Interviewer: The target is a SUI1 domain-containing protein from Nosematidae, possibly just one domain of it: MENGLSEQEIKLIKIKVQHVRNKKITKIENIPSGDCDRVLDILKKKMACGGSKHADGTIQIQGDKTHTDIVNIIKTLVEGCRVEMNGRVS

The starting antibody Fv, numbered sequentially along its heavy (H:) and light (L:) chains, is: VH: EVKLEESGGGLVQPGGSMKLSCATSGFTFEYYAMDWVRQSPEKGLEWVAEIESEFFDYATYYAESVKGRFTISRDDSKRRVYLQMNTLRAEDTGIYYCTGFDYEIGGFAYWGQGTLVTVSA VL: DVVMTQTPLSLPVSLGNQASISCRSSQSLVNSSGETFLHWYLQKPGQSPKLLIYKVSNRASGVPDRFSGSGSGTDFTLKISRVEAEDLGVYFCSQTYNDVSTFGSGTKLEIK

Predicted complex (target, then binder):
């Protein structure tokens, strides 16, 4: 039996906006645990906003960043990933 | 185990001042907005003040009945929230609860046991 | 401020029977994302309030499935399908739609 043909996991990173009262945050899910700190630091710097990492590995950043270049930034930082945002995968 | 423990309540005369403290543990404090909610027989449950997490620049909000007299603050390194109450009035009498506001729930997820504040001559 | 009106104020019930509590808000609690910021709390005797149901119908962690919430817009209902002794206390509805959160006056659930 051939070893592991196409068993590579495609990382599906999900980006969504959470609305609380009149406030918005951008949640980024499924970032590999080894990449979370680096991704968070770069996003905070590029977006000039606050952010944090949850215990479950979810990254949150201040505001609605779905109208920025965030998808391309994530793809650059997490090699081989796909990104789902607003029901669209790219 | 999530714990919120209020302290600093007691008897105070009208016009006096008092500072409440809330010690927290068992959850990631810096991710939560923190609120004070009070309870009295006359008014039931009444939201008093909120301080947002760092995500929202620690913005503060107050009920109109306490605006200008009360100040909420937090110390994320100590996982504590405070309520400085000045110019106290009889209608401020009640049990004061420290609460953790969860942004995903959109509401008060955690409550302390409360501390009694009595404003009486 | 958003006024939250609960009925009834007192609800005697036999163990094992269904209980139903109504909450009405003076305005819609639905935000621009379609989420509804209506919650239910239970305060047992001598205790602080505890979250029971959030955003109309979502049970908080550890809440039994005999509790269910429903409603839309301004009209909401909490149902307990089979009341047990540990369900006794005062139930509050609450809104967190805007910056000023408000609570209903409470419904005391007690054994008939």
């Amino acid at each position: 039996m051939e070893n592991g043909l196409s068993e590579q996991e495609i990382k599906l990173i999900k980006i969504k906006v959470q609305h609380v009262r009149n406030k918005k945050i951008t949640k980024i899910e499924n970032i590999p645990s080894g990449d979370c700190d680096r991704v968070l630091d770069i996003l905070k710097k590029k977006m000039a906003c606050g952010g944090s990492k949850h215990a479950d590995g979810t990254i949150q950043i201040q505001g609605d960043k779905t109208h920025t270049d965030i998808v391309n930034i994530i793809k650059t930082l997490v090699e081989g990933c796909r990104v789902e945002m607003n029901g669209r995968v790219s | 185990e999530v714990k919120l423990e209020e302290s600093g309540g007691g008897l105070v005369q009208p016009g006096g001042s008092m500072k409440l403290s809330c010690a927290t543990s068992g959850f990631t404090f810096e991710y939560y907005a923190m609120d004070w909610v009070r309870q009295s027989p006359e008014k039931g449950l009444e939201w008093v003040a909120e301080i947002e997490s760092e995500f929202f620049d620690y913005a503060t909000y107050y009920a109109e009945s306490v605006k200008g007299r009360f100040t909420i603050s937090r110390d994320d390194s100590k996982r504590r929230v405070y309520l400085q109450m000045n110019t106290l009035r009889a209608e401020d009498t009640g049990i004061y609860y420290c609460t953790g506001f969860d942004y995903e729930i959109g509401g008060f997820a955690y409550w302390g046991q409360g501390t009694l504040v009595t404003v009486s001559a | 401020d958003v006024v939250m009106t609960q009925t009834p104020l007192s609800l005697p019930v036999s163990l094992g029977n269904q209980a139903s509590i109504s909450c009405r808000s003076s305005q819609s609690l639905v935000n621009s994302s379609g989420e509804t910021f209506l919650h239910w709390y239970l305060q047992k005797p001598g205790q602080s309030p505890k979250l029971l149901i959030y955003k109309v119908s979502n049970r908080a962690s550890g809440v039994p499935d005999r509790f269910s919430g429903s409603g839309s817009g301004t009209d909401f209902t909490l149902k307990i399908s089979r009341v047990e002794a540990e369900d006794l206390g005062v139930y509050f509805c609450s809104q967190t739609y805007n910056d000023v959160s408000t609570f209903g006056s409470g419904t005391k659930l007690e054994i008939k």

Designer: All the structures and binding effects here come from computation, not measurement.

Interviewer: Quick check on H:Y31→F in CDR-H1: predicted gain, loss, or wash?

Designer: A wash. The swap removes a hydroxyl and keeps the ring. Neither version settles into a reliable pose, so there are no contacts to compare. The starting design remains the parent, our best so far.

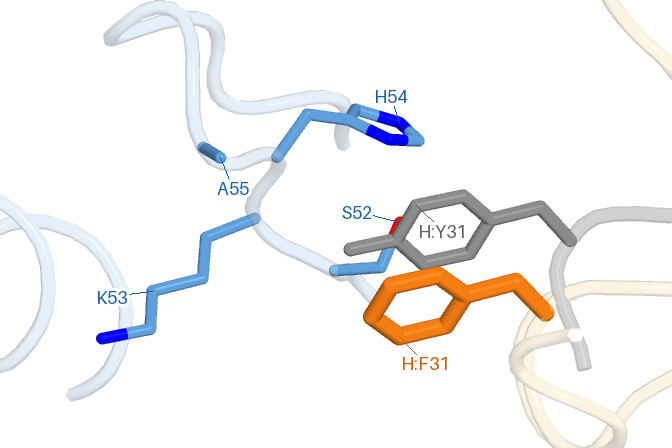
H:Y31→F with target S52, K53, H54 and A55; close-ups show the old side chain gray, the new one orange and target residues blue. Only one of the repeated predictions is pictured each time, with dashes for its possible hydrogen bonds; some don't hold up in repeat predictions, and the text doesn't count them.

Interviewer: True or false: L:N31→Q in CDR-L1 is predicted to favor binding.

Designer: False; it looks about level. The amide reaches slightly farther, but the pose remains uncertain. The parent stays.

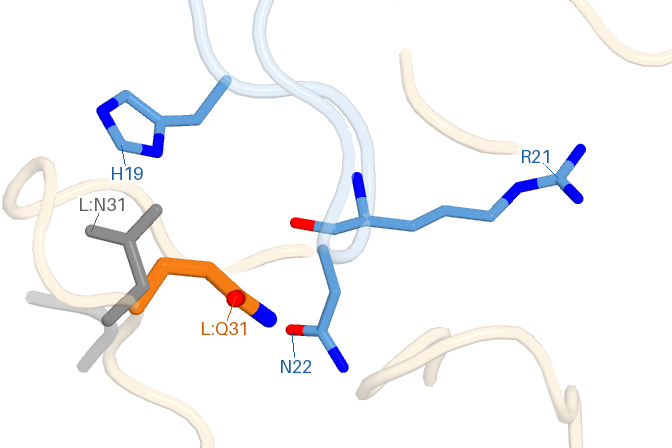
L:N31→Q with target H19, R21 and N22.

Interviewer: Do L:N31→E and L:F37→L together tend to improve or spoil predicted binding?

Designer: They tend to spoil it, so we keep neither. CDR-L1 gains a negative charge and loses an aromatic ring, but without a dependable pose I can't say which matters.

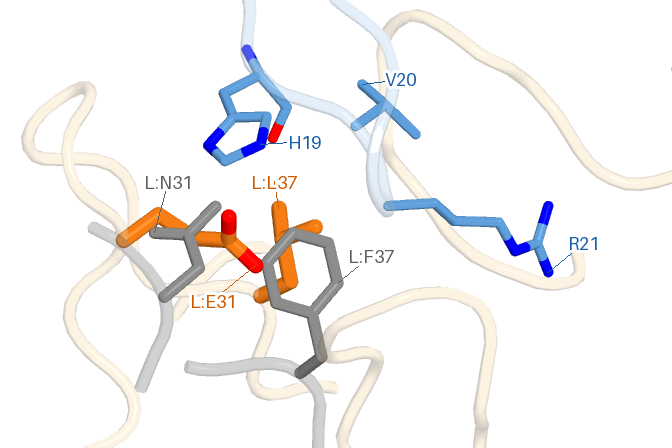
L:N31→E and L:F37→L with target H19, V20 and R21.

Interviewer: What happens to predicted binding with H:F55→G in CDR-H2?

Designer: It probably stays level, and the parent is unchanged. With no settled pose either way, this says little about what the ring could do in a formed interface.

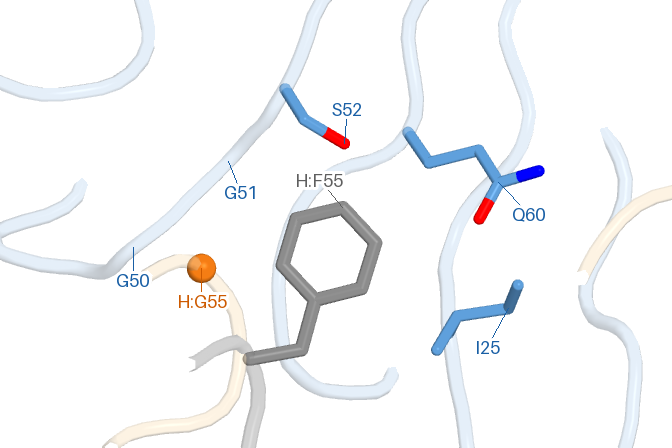
H:F55→G with target I25, G50, G51, S52 and Q60.

Interviewer: Assuming L:S33→G were built, would you expect it to beat the parent?

Designer: Most likely, yes. A pose now emerges, with the CDR-L1 glycine just brushing target H19. So faint a contact hardly explains the gain; perhaps glycine lets the loop adopt a shape that fits. This becomes the parent.

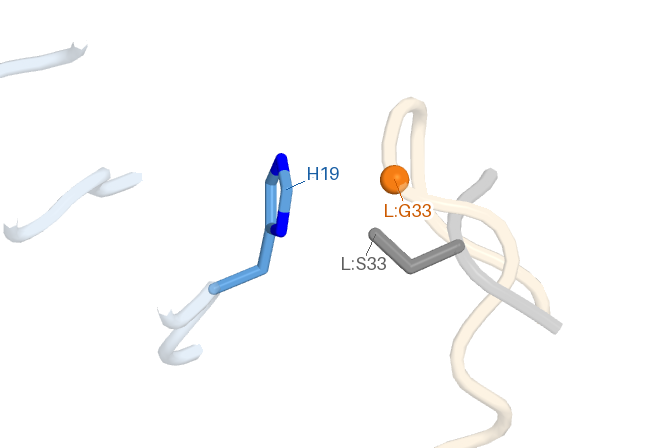
L:S33→G with target H19.

Interviewer: With L:S32→G next door, would you predict a stronger or weaker binder?

Designer: Neither; it's comparable. Serine grazes target H19 and K24, and glycine grazes only H19. Elsewhere H:D35 gains a salt bridge to target R21, with no net benefit. We keep the parent.

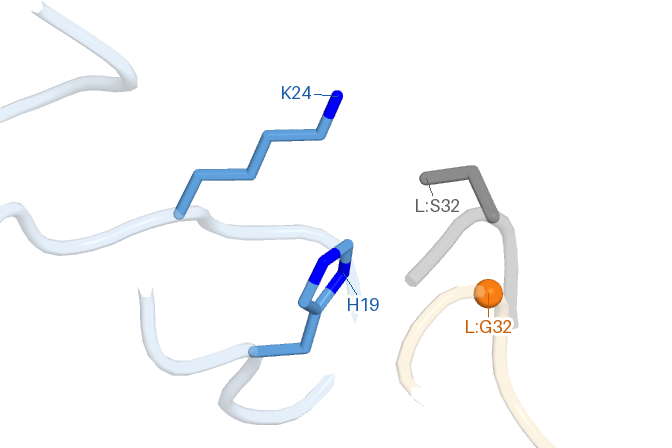
L:S32→G with target H19 and K24.

Interviewer: H:E50→Q with L:D99→Y: predicted gain, loss, or wash?

Designer: A large loss. In the parent, H:E50 in CDR-H2 forms a salt bridge with target R21, and L:D99 in CDR-L3 with target K23. With those acids neutralized, there is no longer a trustworthy pose. Charge pairing probably helps anchor the antibody, though I can't divide the blame. Both swaps are dropped.

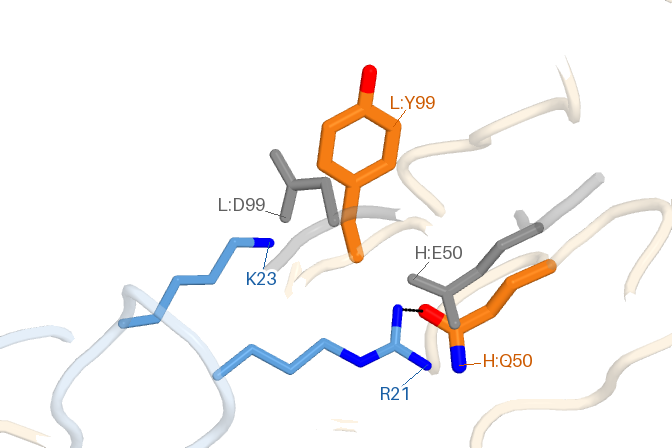
L:D99→Y and H:E50→Q with target R21 and K23.

Interviewer: True or false: L:Y97→L in CDR-L3 would favor binding in the model.

Designer: True. Either side chain only skims target R21 and N22, so the differences lie elsewhere. H:D35 forms a salt bridge with target R21, H:F56 rests against target Q62, and L:N31 hydrogen-bonds to the backbone of target H19. The smaller leucine may let neighboring loops settle closer. This is the new parent.

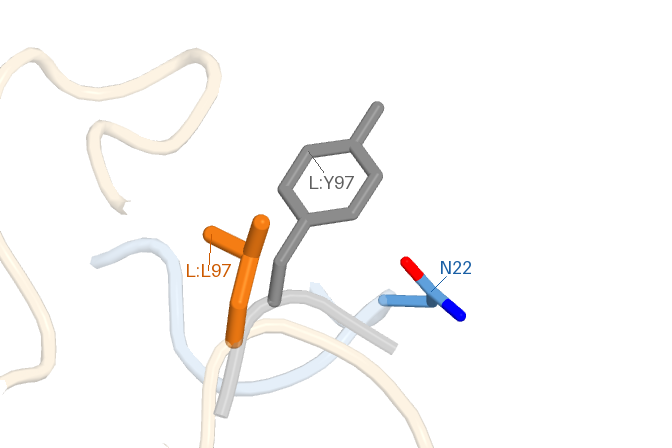
L:Y97→L with target N22.

Interviewer: Do H:F101→L and L:S32→G together improve or spoil predicted binding?

Designer: They improve it, and both carry forward. In CDR-H3, phenylalanine lies against target V20 and R21, while leucine keeps only R21. The glycine gives up serine's hydrogen bond to target H19 and merely brushes it.

The pose also shifts. H:F55 gains contact with target S52, H:F56 with target V20, and L:N31 hydrogen-bonds to the target's R21 backbone. H:D35 loses its salt bridge to R21, and target K23 loses its packing with H:E52 and hydrogen bond with H:Y61. The new seating may explain the gain. The glycine alone was neutral in an earlier parent, but that doesn't isolate leucine's effect here.

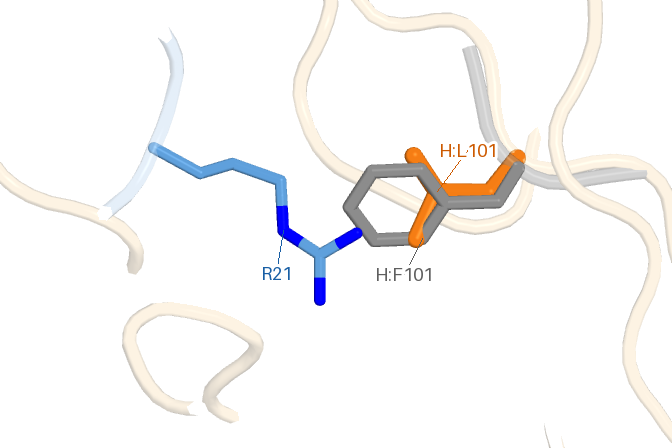
H:F101→L with target R21, the old binder laid onto the new pose.

Interviewer: What happens to predicted binding with H:E52→D in CDR-H2?

Designer: It probably stays level. Both acids form a salt bridge with target K23, and H:Y61 regains its hydrogen bond to that lysine. The shorter side chain apparently still reaches. The parent keeps glutamate.

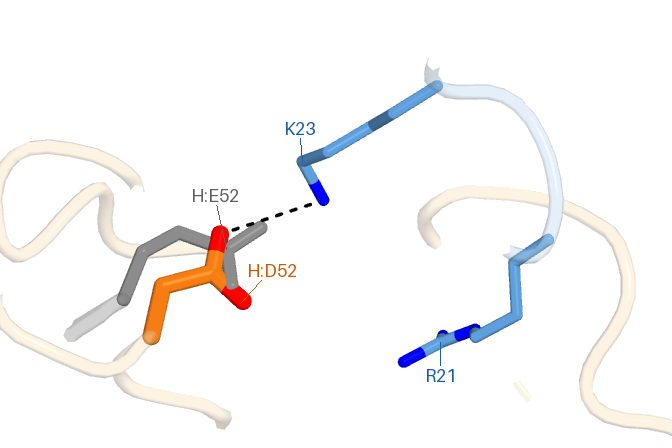
H:E52→D with target R21 and K23.

Interviewer: Would you expect a design with H:F56→L and L:G32→K to beat the parent?

Designer: Probably not; it falls far short. The CDR-H2 phenylalanine covers target V20, K23, I25 and Q62, whereas leucine reaches only K23. The new lysine leans on target H19, and the salt bridge to target K23 passes from H:E52 to L:D99. Lost packing could be responsible, as could adding positive charge near a basic patch. Neither swap stays.

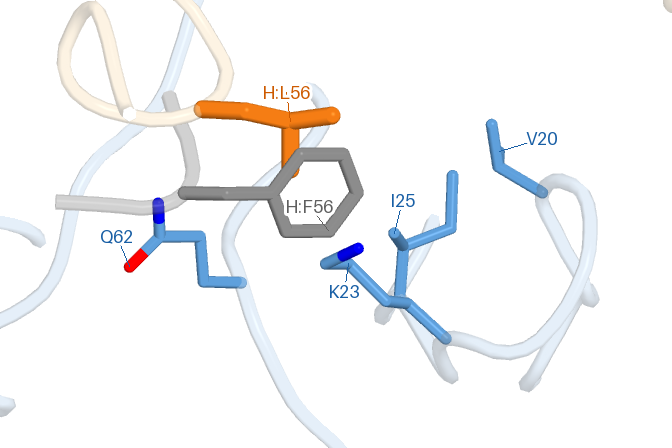
H:F56→L with target V20, K23, I25 and Q62.

Interviewer: With H:F56→I, L:F37→Y and L:D99→Y, would you predict a stronger or weaker binder?

Designer: Weaker, so the parent stands. Isoleucine retains just a glancing touch on target Q62. L:Y37 keeps phenylalanine's packing against target R21 and adds a hydrogen bond to its backbone. L:Y99 trades aspartate's hydrogen bond with target N22 for packing along R21, N22 and K23.

Elsewhere, H:E52 switches its salt bridge from target K23 to R21, H:Y31 meets target H54, and L:L97 meets R21, but H:F55 leaves target G50 and Q62. I suspect the weakened CDR-H2 packing outweighs the additions.

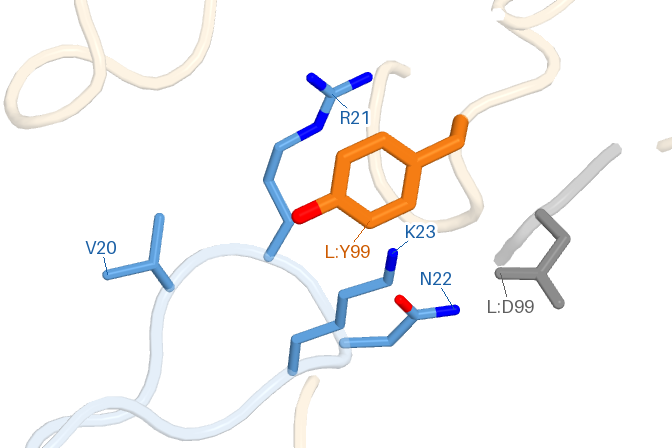
L:D99→Y with target V20, R21, N22 and K23.

Interviewer: H:F56→H with L:N98→L: predicted gain, loss, or wash?

Designer: A large loss, and we discard both. Histidine loses target V20 and only grazes K23, I25 and Q62. In CDR-L3, L:L98 makes a backbone hydrogen bond to target R21, where asparagine just skims R21 and N22. A smaller, more polar ring seems a poor substitute for H:F56, although none of its replacements comes alone.

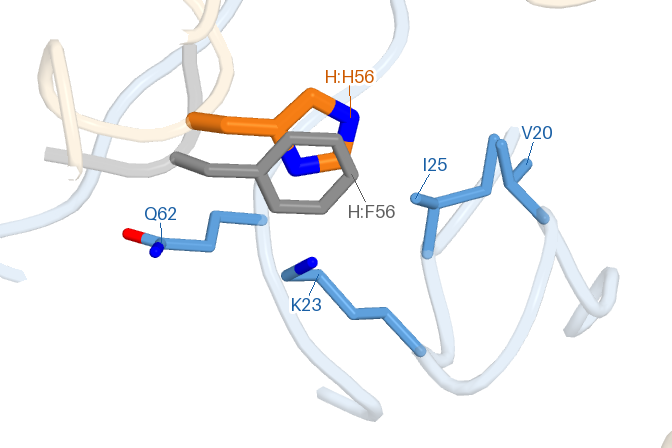
H:F56→H with target V20, K23, I25 and Q62.

Interviewer: True or false: H:Y31→N, L:L29→I and L:F37→Y together are predicted to favor binding.

Designer: True, and all three join the parent. Neither H:31 nor L:29 contacts the target consistently, before or after. L:Y37 again keeps the ring against target R21 and adds a hydrogen bond to its backbone. L:L97 gains packing on R21 and a backbone-to-backbone hydrogen bond with target N22, while H:F56 loses target V20. The tyrosine hydroxyl is a plausible contributor, but the other swaps could act through loop shape.

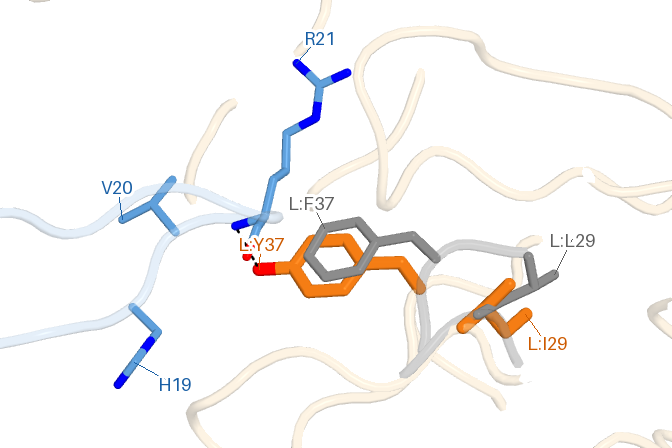
L:F37→Y and L:L29→I with target H19, V20 and R21.

Interviewer: Does L:N31→R tend to improve or spoil predicted binding?

Designer: It spoils it badly. Asparagine nestles against target R21 and hydrogen-bonds to its backbone. Arginine does neither, lying against target H19 instead, and L:L97 loses its packing with target N22. A long, positive side chain probably fits poorly beside R21. Glutamine's level result and the loss involving glutamate are compatible with a preference for a neutral amide, though both lacked a reliable pose. The parent keeps asparagine.

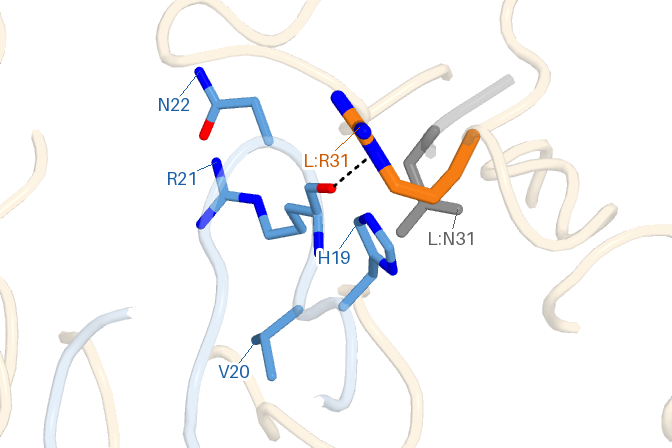
L:N31→R with target H19, V20, R21 and N22.

Interviewer: What happens to predicted binding with H:E50→S, H:F55→Y and L:Y37→F?

Designer: It probably deteriorates sharply. Serine loses the salt bridge to target R21 and makes no lasting contact. L:F37 still lies against R21 but cannot hydrogen-bond to its backbone. H:Y55 keeps the packing on target I25, G50, G51, S52, Q60 and I61, adds a hydrogen bond to the I61 backbone, and loses Q62. H:F56 regains target V20, and L:D99 pairs with target K23. My inference is that these gains can't offset the loosened hold on R21. The parent stays.

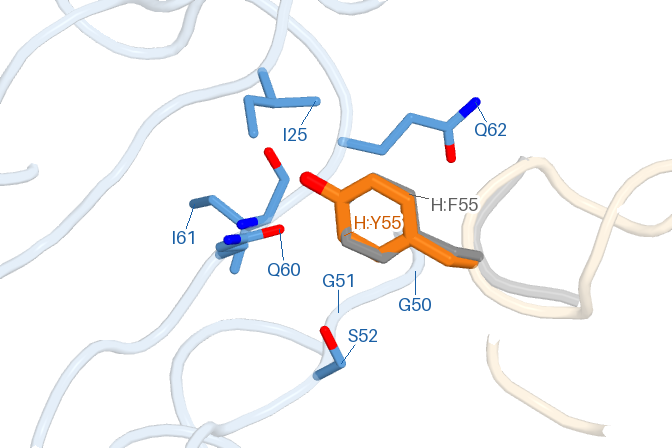
H:F55→Y with target I25, G50, G51, S52, Q60, I61 and Q62.

Interviewer: Which design comes out best overall?

Designer: The one carrying H:Y31→N, H:F101→L, L:L29→I, L:S32→G, L:S33→G, L:F37→Y and L:Y97→L. It is predicted to bind far better than the start, with moderate confidence in its interface: VH: EVKLEESGGGLVQPGGSMKLSCATSGFTFENYAMDWVRQSPEKGLEWVAEIESEFFDYATYYAESVKGRFTISRDDSKRRVYLQMNTLRAEDTGIYYCTGLDYEIGGFAYWGQGTLVTVSA VL: DVVMTQTPLSLPVSLGNQASISCRSSQSIVNGGGETYLHWYLQKPGQSPKLLIYKVSNRASGVPDRFSGSGSGTDFTLKISRVEAEDLGVYFCSQTLNDVSTFGSGTKLEIK

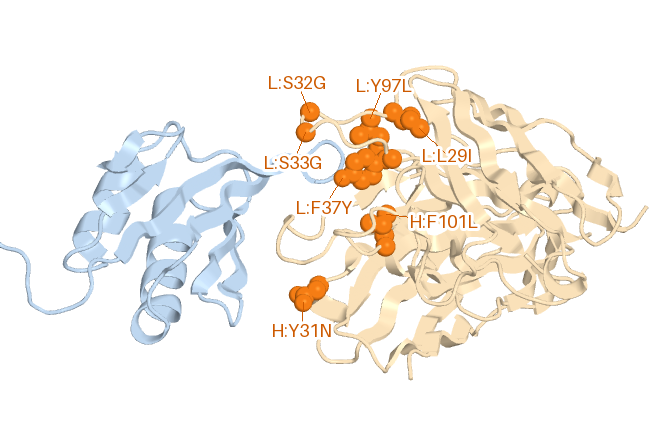
The whole final complex, with the target pale blue, the binder pale orange and side chains that differ from the start as orange spheres.

Interviewer: So what does this target want from a binder?

Designer: The predictions favor a close hold on the target's R21–N22 loop. H:E50 supplies an acid for R21, while H:L101 and L:L97 pack leucines against it. The L:N31 amide and L:Y37 hydroxyl hydrogen-bond to its backbone, and the backbones of L:T96 and L:N98 also bond to R21. Target N22 takes hydrogen bonds from L:D99 and the L:L97 backbone. For target K23, either glutamate or aspartate serves at H:52.

On the target's strands, they favor broad aromatic side chains. H:F55 spreads over target I25, G50 to S52 and Q60 to Q62, H:F56 covers K23, I25 and Q62, and H:Y103 meets V20. Glycine suits L:33 and is at least tolerated at L:32.

The clearest thing to avoid is arginine at L:31. The predictions also disfavor designs that neutralize H:E50 or L:D99, shrink H:F56 or put lysine at L:32, though that evidence comes only from combined swaps.